# A minibinder against the chi subunit of DNA polymerase III

The starting design is a 78-residue helical minibinder that sits against a largely loop-built surface of the chi subunit of DNA polymerase III. Nothing here was measured: all structures and binding effects are computational predictions.

Target sequence: MTKISFYLFETSQERQVESACRLCRKLVKQQQKLWWFCPDLELQKQLDERLWTFDRESFITHGIDQPHAFVCISSHLPTSKEWIVFNFNNQALEQMSEFSHIIEIIENTESAKQIGREKFKLYRRLGVEPRTFKL

Starting binder sequence: MSREEIERIIRAIIQAGVQLGMTAQEIADLVMEVFKELAEEDEDEDERDERLIAAKEILRRLESKDGLYAILEALQQQ

Predicted structure:
Amino acid sequence: MTKISFYLFETSQERQVESACRLCRKLVKQQQKLWWFCPDLELQKQLDERLWTFDRESFITHGIDQPHAFVCISSHLPTSKEWIVFNFNNQALEQMSEFSHIIEIIENTESAKQIGREKFKLYRRLGVEPRTFKL
Amino acid sequence: MSREEIERIIRAIIQAGVQLGMTAQEIADLVMEVFKELAEEDEDEDERDERLIAAKEILRRLESKDGLYAILEALQQQ
Repeated sequence: MTKISFYLFETSQERQVESACRLCRKLVKQQQKLWWFCPDLELQKQLDERLWTFDRESFITHGIDQPHAFVCISSHLPTSKEWIVFNFNNQALEQMSEFSHIIEIIENTESAKQIGREKFKLYRRLGVEPRTFKL
Repeated sequence: MSREEIERIIRAIIQAGVQLGMTAQEIADLVMEVFKELAEEDEDEDERDERLIAAKEILRRLESKDGLYAILEALQQQ
């Protein structure tokens, strides 16, 4: 059964990119390989650059379309279930059964929350109750 | 410490880590730990930060195209 995790901000106005980097560091320290699904090419560049700069004292191996890295950023979905998938697209992943774990990070803005609610409803319609976590 | 000296240390860590069966991320973590803890006599925090930044830049260069992943992939073919 696919695990779906929604990360919500309670009071913070932190951007999705920043929260993704912090969560990523935690998961990579646990030896988890992450696939960052991101069809928006400008956002891909931002993610790639921010992973490099967000923490002076760490180095997270990553790259665009680099599946040997611990964080692979791509406009395509992975073909293996070993990846935790971060969904940077504005639509839920209808192919969710192809993955073991999907992570959604929802910014504390009304537009992001609306998109998040639609994603949450789709996952429930597909038969999975997402878990929510507060950032 | 010169950038050439930093690079030689990084390459030695990569080679040793590969021989010990470490993952790319474990090797990267070790490089960062080595240069974070490295102390030269009478250096200040700015000098230590500059060395850490230089090490990180070199590690990124080695990691991207010709570095860590290419070495790991080649050894997996043996």

From binder helix 2, Gln25 hydrogen-bonds to the target's Phe59 and Thr61, while Met32 lies across target residues Glu57, Ser58 and Phe59. From helix 3, Lys56 hydrogen-bonds to the backbone of the target's Trp52, Asp55 and Ser58, and Leu59 and Arg60 rest on its Phe59. Salt bridges join binder Asp49 to target Arg56 and binder Arg60 to target Asp48. Helix 4 reaches the target's His68 and Ala69.

Each mutant is compared with its parent, the best design up to that point. All mutations are in the binder.

## A24E

A24E is predicted to stabilize the complex and is carried forward. In helix 2, Ala24 only grazes the target's Thr61, and glutamate extends that light contact to His68 and Ala69. Binder Ala28 and Tyr69 meanwhile lose their packing, so the contacts offer no clear explanation for the gain.

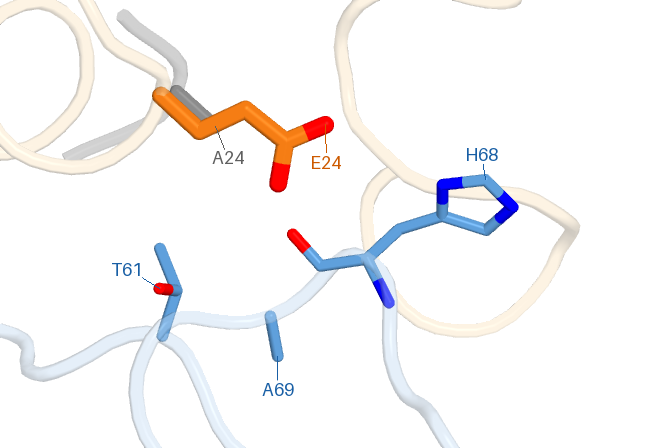
A24E beside the target's Thr61, His68 and Ala69, with the old side chain gray, the new one orange and target residues blue. Dashes in these pictures mark polar contacts in a single prediction; only those that persist from model to model count as bonds in the text.

## Q25W

The Q25W mutant scores far below the parent. Gln25, in helix 2, packs against the target's Val28 and Phe70 and hydrogen-bonds to the backbone of Phe59 and Thr61 and to the Thr61 side chain. With tryptophan, no reliable binding arrangement emerges. A bulky indole probably cannot reproduce the amide's paired donor and acceptor.

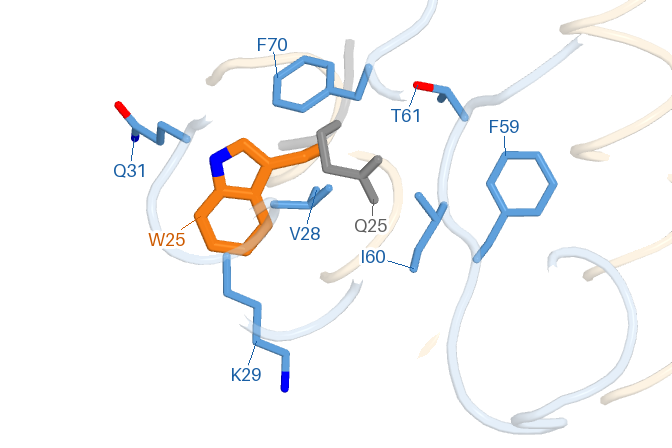
Q25W with target residues including Val28, Phe59, Thr61 and Phe70.

## A28W, M32Y, R60F and E63S

Together, A28W, M32Y, R60F and E63S are predicted to be strongly deleterious, and the mutant's placement is uncertain. In the parent's helix 2, Ala28 and Met32 lie over the target's Phe59. In helix 3, Arg60 pairs with target Asp48 and Glu49, and Glu63 rests on target Thr61. Crowding by the new rings and loss of salt bridges are both plausible causes, but no single mutation can be blamed.

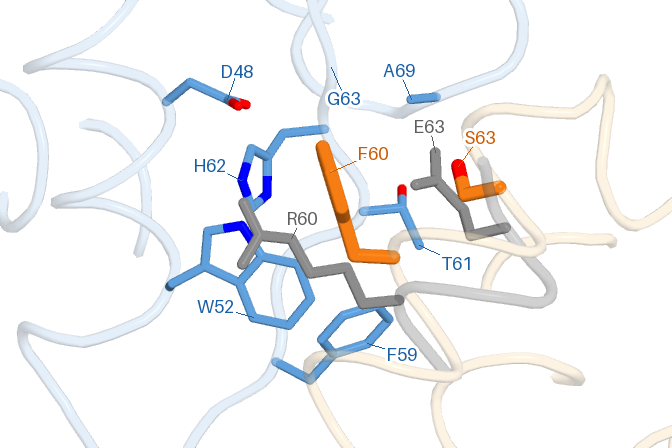
R60F and E63S with target residues including Asp48, Trp52, Phe59 and Thr61.

## M32R

M32R is expected to give a much weaker binder. Met32 in helix 2 covers the target's Glu57, Ser58 and Phe59, whereas the arginine mutant cannot be positioned with confidence. Although Glu57 is acidic, this patch seems to suit a flexible nonpolar side chain better than a charged one.

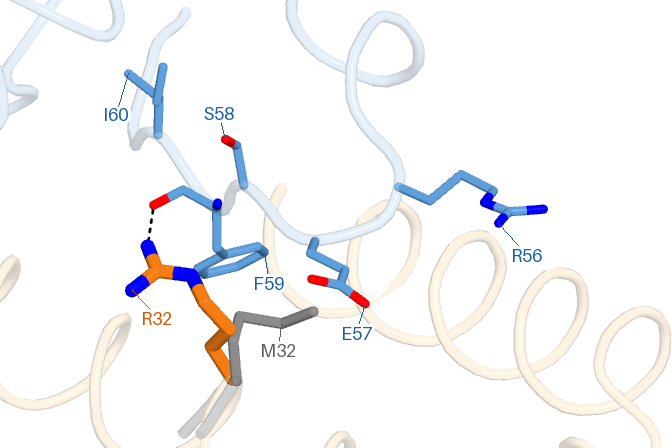
M32R against the target loop from Arg56 to Ile60.

## T23N

The T23N mutant is predicted to bind more tightly and becomes the parent. In the loop before helix 2, asparagine keeps threonine's packing on the target's Phe70 and adds a hydrogen bond to its Gln31. The amide's extra reach probably accounts for the benefit.

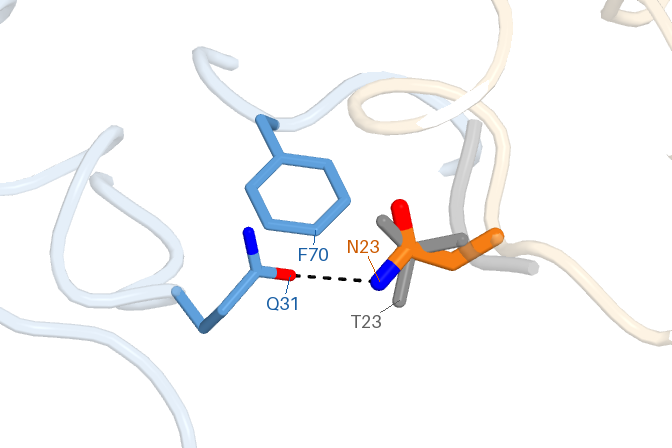
T23N next to the target's Gln31 and Phe70.

## D66K

D66K is predicted to be neutral and is not kept. Asp66, in the loop before helix 4, just brushes the target's His68, and lysine makes no lasting contact. Charge appears to matter little at this peripheral position.

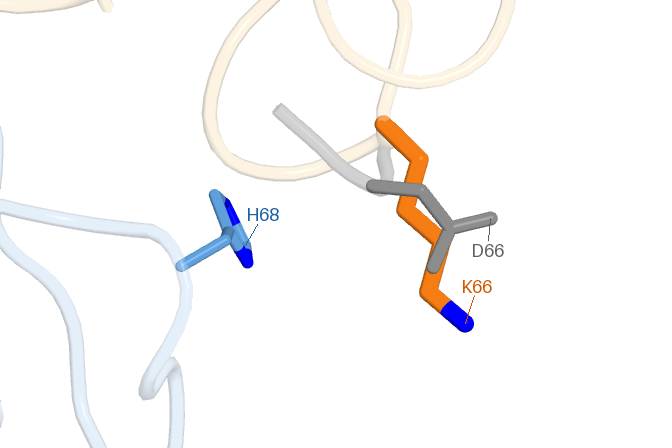
D66K near the target's His68.

## M32R on the T23N parent

In this background, M32R is predicted to destabilize the complex severely. Methionine's packing along target residues Glu57 to Phe59 again gives way to an uncertain arrangement. The hydrogen bond added by binder Asn23 evidently does not compensate.

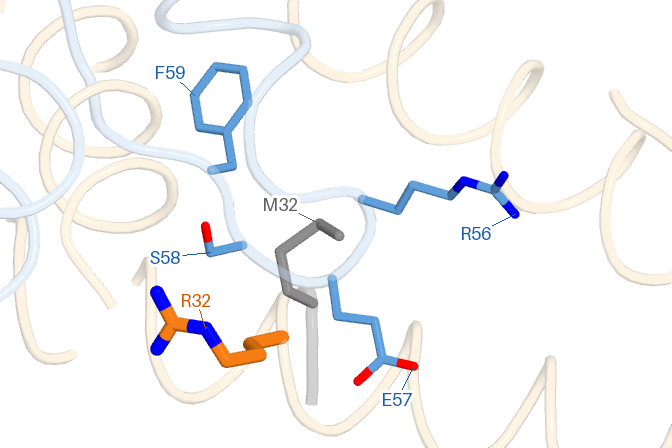
The M32R mutant laid onto the earlier design's pose, with the target's Arg56, Glu57, Ser58 and Phe59.

## Q25F

With Q25F, the design is predicted to bind far more weakly. Phenylalanine packs against the target's Val28, Lys29, Ile60 and Phe70 but cannot form glutamine's hydrogen bonds, and binder Lys56 loses its packing on target Phe59. Taken with Q25W, this suggests that aromatic bulk is a poor substitute for polar bonding here.

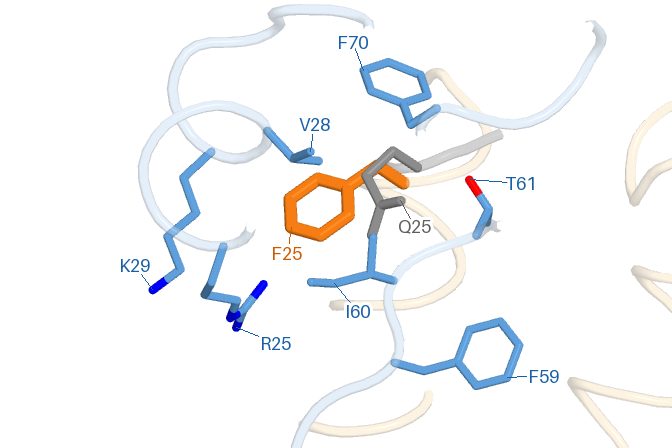
Q25F among target residues including Val28, Lys29, Ile60 and Phe70.

## D66G

D66G scores above the parent and is adopted. Glycine lightly touches the target's Gln66 as well as the His68 that aspartate brushed, which explains little. Since lysine also removes the negative charge and brings no gain, glycine may help by letting the binder loop turn more easily.

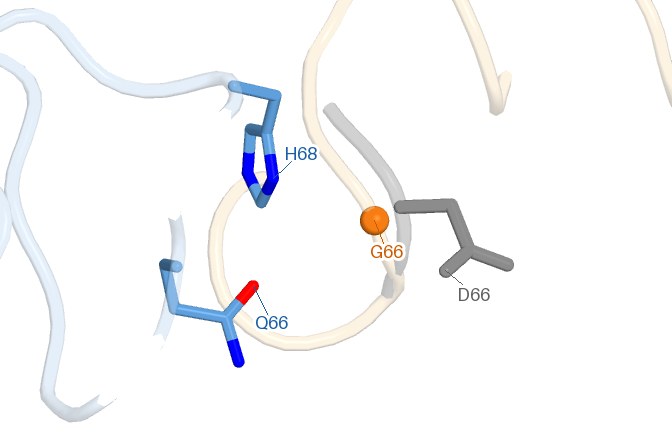
D66G near the target's Gln66 and His68.

## M32R on the D66G parent

Here M32R scores far below the parent. Arginine keeps contact with the target's Phe59 but loses methionine's packing on Glu57 and Ser58. Binder Val31 and Leu52 gain packing on target Phe59, and binder Lys36 trades packing for a salt bridge with target Glu57. These changes apparently cannot offset the losses, which include binder Glu45's bridge to target Arg56 and binder Glu57's contact with target Trp52.

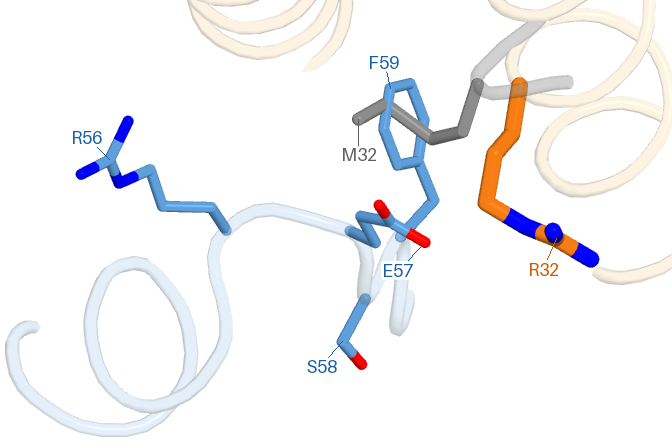
M32R with the target's Arg56, Glu57, Ser58 and Phe59.

## Q19E

Q19E scores level with the parent, which stays. Neither residue at this helix 1 position has a stable contact with the target. The salt bridge from binder Glu45 to target Arg56 disappears at no evident cost, suggesting that it is dispensable.

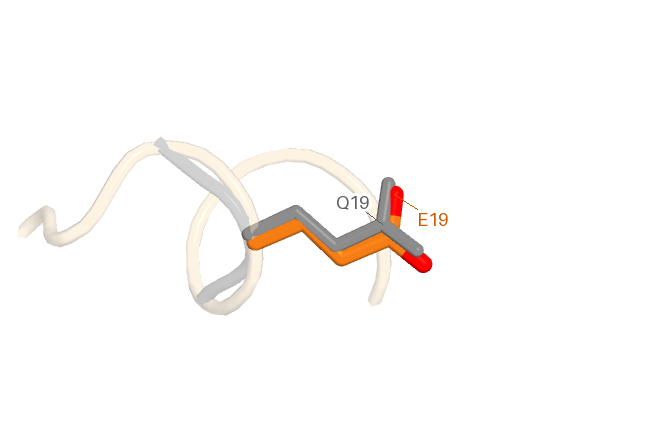
Q19E, with no target residue close enough to be drawn.

## K56M

K56M is predicted to be highly deleterious. From helix 3, Lys56 donates hydrogen bonds to the backbone of the target's Trp52, Asp55 and Ser58 while packing on Trp52 and Phe59. Methionine rests on target Ser58 and Phe59 but has no donor, and binder Met32 and Glu57 also lose contacts. The lysine's ammonium group probably anchors the target loop through its carbonyl oxygens.

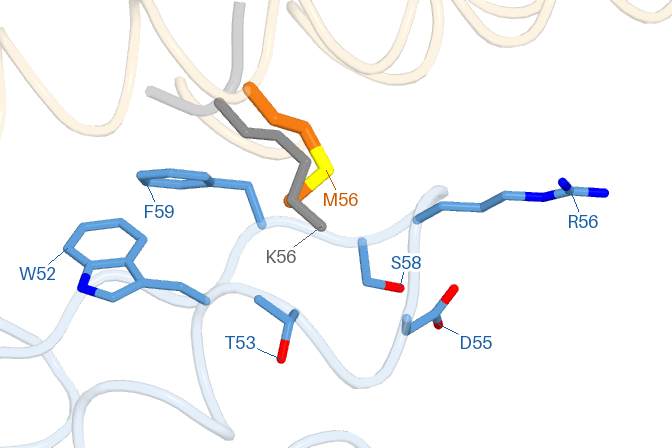
K56M with target residues including Trp52, Asp55, Ser58 and Phe59.

## R48K

R48K leaves predicted binding essentially unchanged and is set aside. Arg48 in helix 3 forms a salt bridge with the target's Glu57 but also sits near its like-charged Arg56. Lysine engages neither, so the lost attraction and relieved repulsion may cancel. Binder Glu45 again loses its salt bridge without apparent penalty.

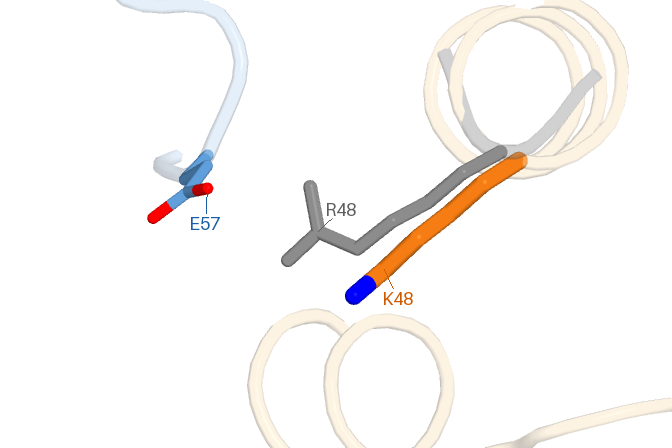
R48K near the target's Glu57.

## E26Q, D42E, L52Y and L68F

The combination of E26Q, D42E, L52Y and L68F is predicted to be beneficial, and all are carried forward. In helix 3, Tyr52 packs on the target's Arg56 and Glu57, which leucine only skimmed. In helix 4, Phe68 reaches target Thr61, where leucine had no steady contact. Gln26 gives up a faint touch on target Gln31, and loop position 42 stays clear of the target.

Binder Glu24 also gains packing on target Phe70, and binder Lys56 adds a hydrogen bond to the target's Arg56 backbone. The aromatic residues are plausible contributors, but neither is tested alone.

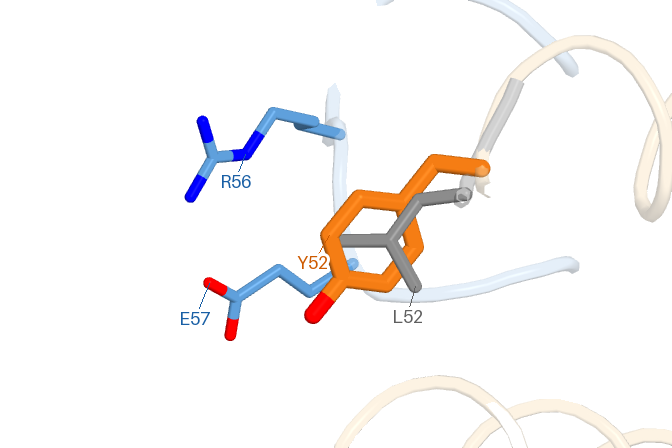
L52Y against the target's Arg56 and Glu57.

## E63K

The E63K mutant is expected to be a far weaker binder. Glu63 in helix 3 packs on the target's Thr61 and hydrogen-bonds to its His68 through both backbone and side chain. Lysine retains only the packing, and binder Glu24, Lys56 and Glu57 lose contacts too. An acceptor facing the histidine appears to be important.

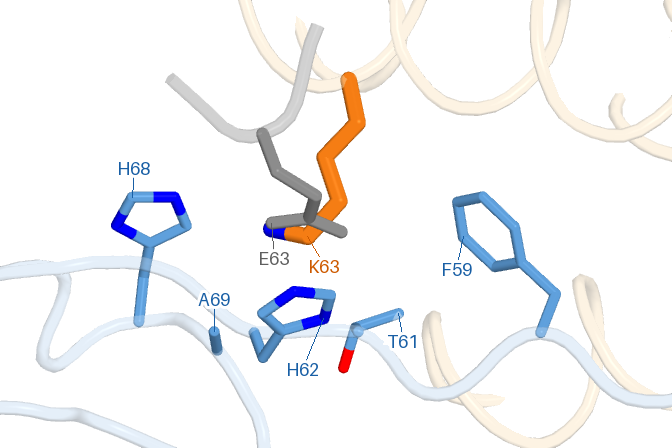
E63K with target residues including Phe59, Thr61 and His68.

## M32R on the parent carrying Tyr52 and Phe68

On this parent, M32R is predicted to bind more weakly, though the drop is less severe than before. Arginine again retains only Phe59 among methionine's target partners. Binder Tyr52 gains packing on that ring, perhaps cushioning the loss, while binder Arg60 comes away from it.

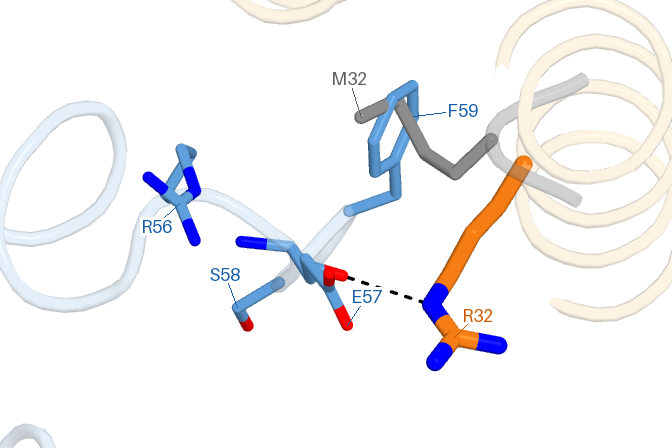
M32R beside target residues Arg56 to Phe59.

## S64R

S64R is predicted to be neutral and is not retained. At the end of helix 3, serine lightly touches the target's Gln66, whereas arginine forms a salt bridge with its Asp48. Binder Arg60, which gains packing on target His62, already pairs with Asp48, so another positive charge may add little.

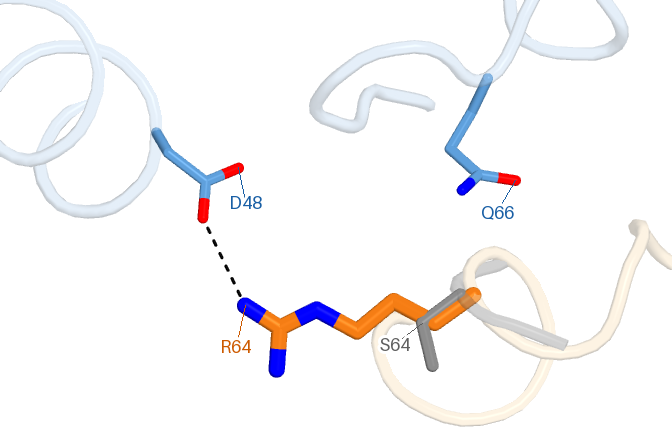
S64R with the target's Asp48 and Gln66.

## L59Y

L59Y is predicted to destabilize the complex greatly. Like leucine, tyrosine at this helix 3 position packs on the target's Phe59, and it also reaches Thr61. Binder Ala28 gains contact with target Phe59, but binder Glu24, Met32 and Arg60 lose packing on target Phe70, Ser58 and Phe59, respectively. The larger ring probably disturbs a closely fitted core.

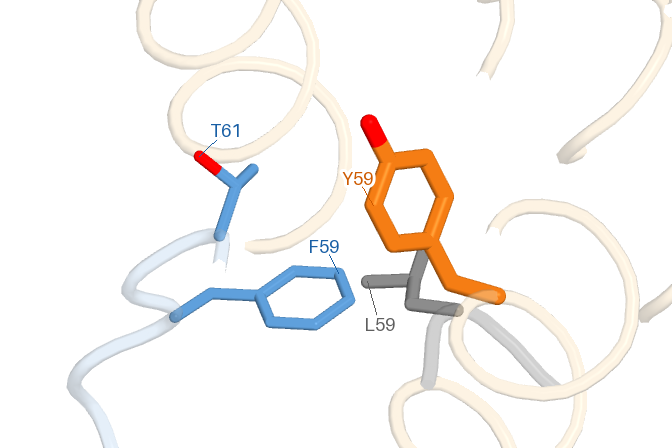
L59Y against the target's Phe59 and Thr61.

## D49E

D49E scores about the same as the parent and is left out. Both acids at this helix 3 position form a salt bridge with the target's Arg56, and glutamate adds some packing against it. Either length seems adequate for reaching the flexible arginine.

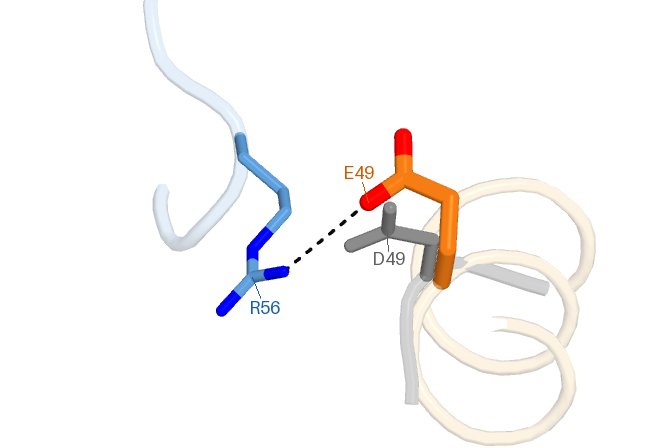
D49E beside the target's Arg56.

## The final design and what the target favors

The best design carries T23N, A24E, E26Q, D42E, L52Y, D66G and L68F. It scores far above the starting design, and its interface is predicted with confidence.

Final binder sequence: MSREEIERIIRAIIQAGVQLGMNEQQIADLVMEVFKELAEEEEDEDERDERYIAAKEILRRLESKGGFYAILEALQQQ

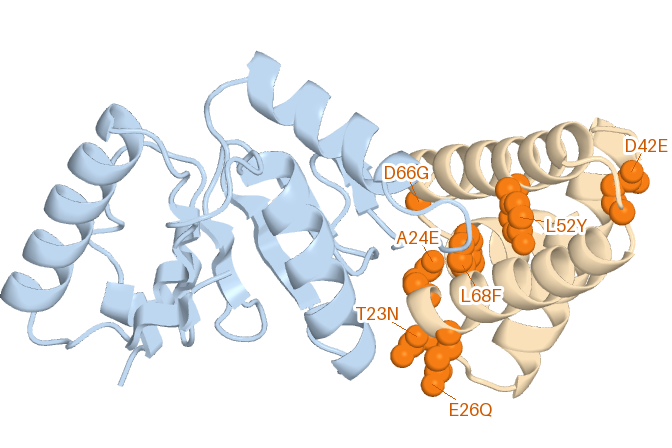
The final complex, with the target pale blue, the binder pale orange and side chains that differ from the start as orange spheres.

The predictions favor a binder that hydrogen-bonds to the target's loop backbone while fitting closely around its Phe59. On the binder, that means a glutamine at 25 for the backbone of target Phe59 and Thr61, and a lysine at 56 for the carbonyls between target Trp52 and Ser58. Binder Met32 and Leu59 supply nonpolar packing of moderate size on that phenylalanine, and binder Glu63 supplies an acceptor for target His68. Binder Arg60 combines packing with salt bridges to target Asp48 and Glu49, although it is never varied alone.

The predicted gains lie around this core: binder Asn23 toward target Gln31, Glu24 on the binder beside target His68 and Phe70, a glycine at loop position 66, and the group of mutations that includes Tyr52 and Phe68. Either acid serves at binder position 49, and the charged substitutions tried at 19, 48, 64 and 66 make little difference.

The predictions argue against aromatic rings at binder positions 25 and 59, arginine at 32, methionine at 56 and lysine at 63. Above all, they disfavor trading the core's hydrogen bonds for nonpolar contact.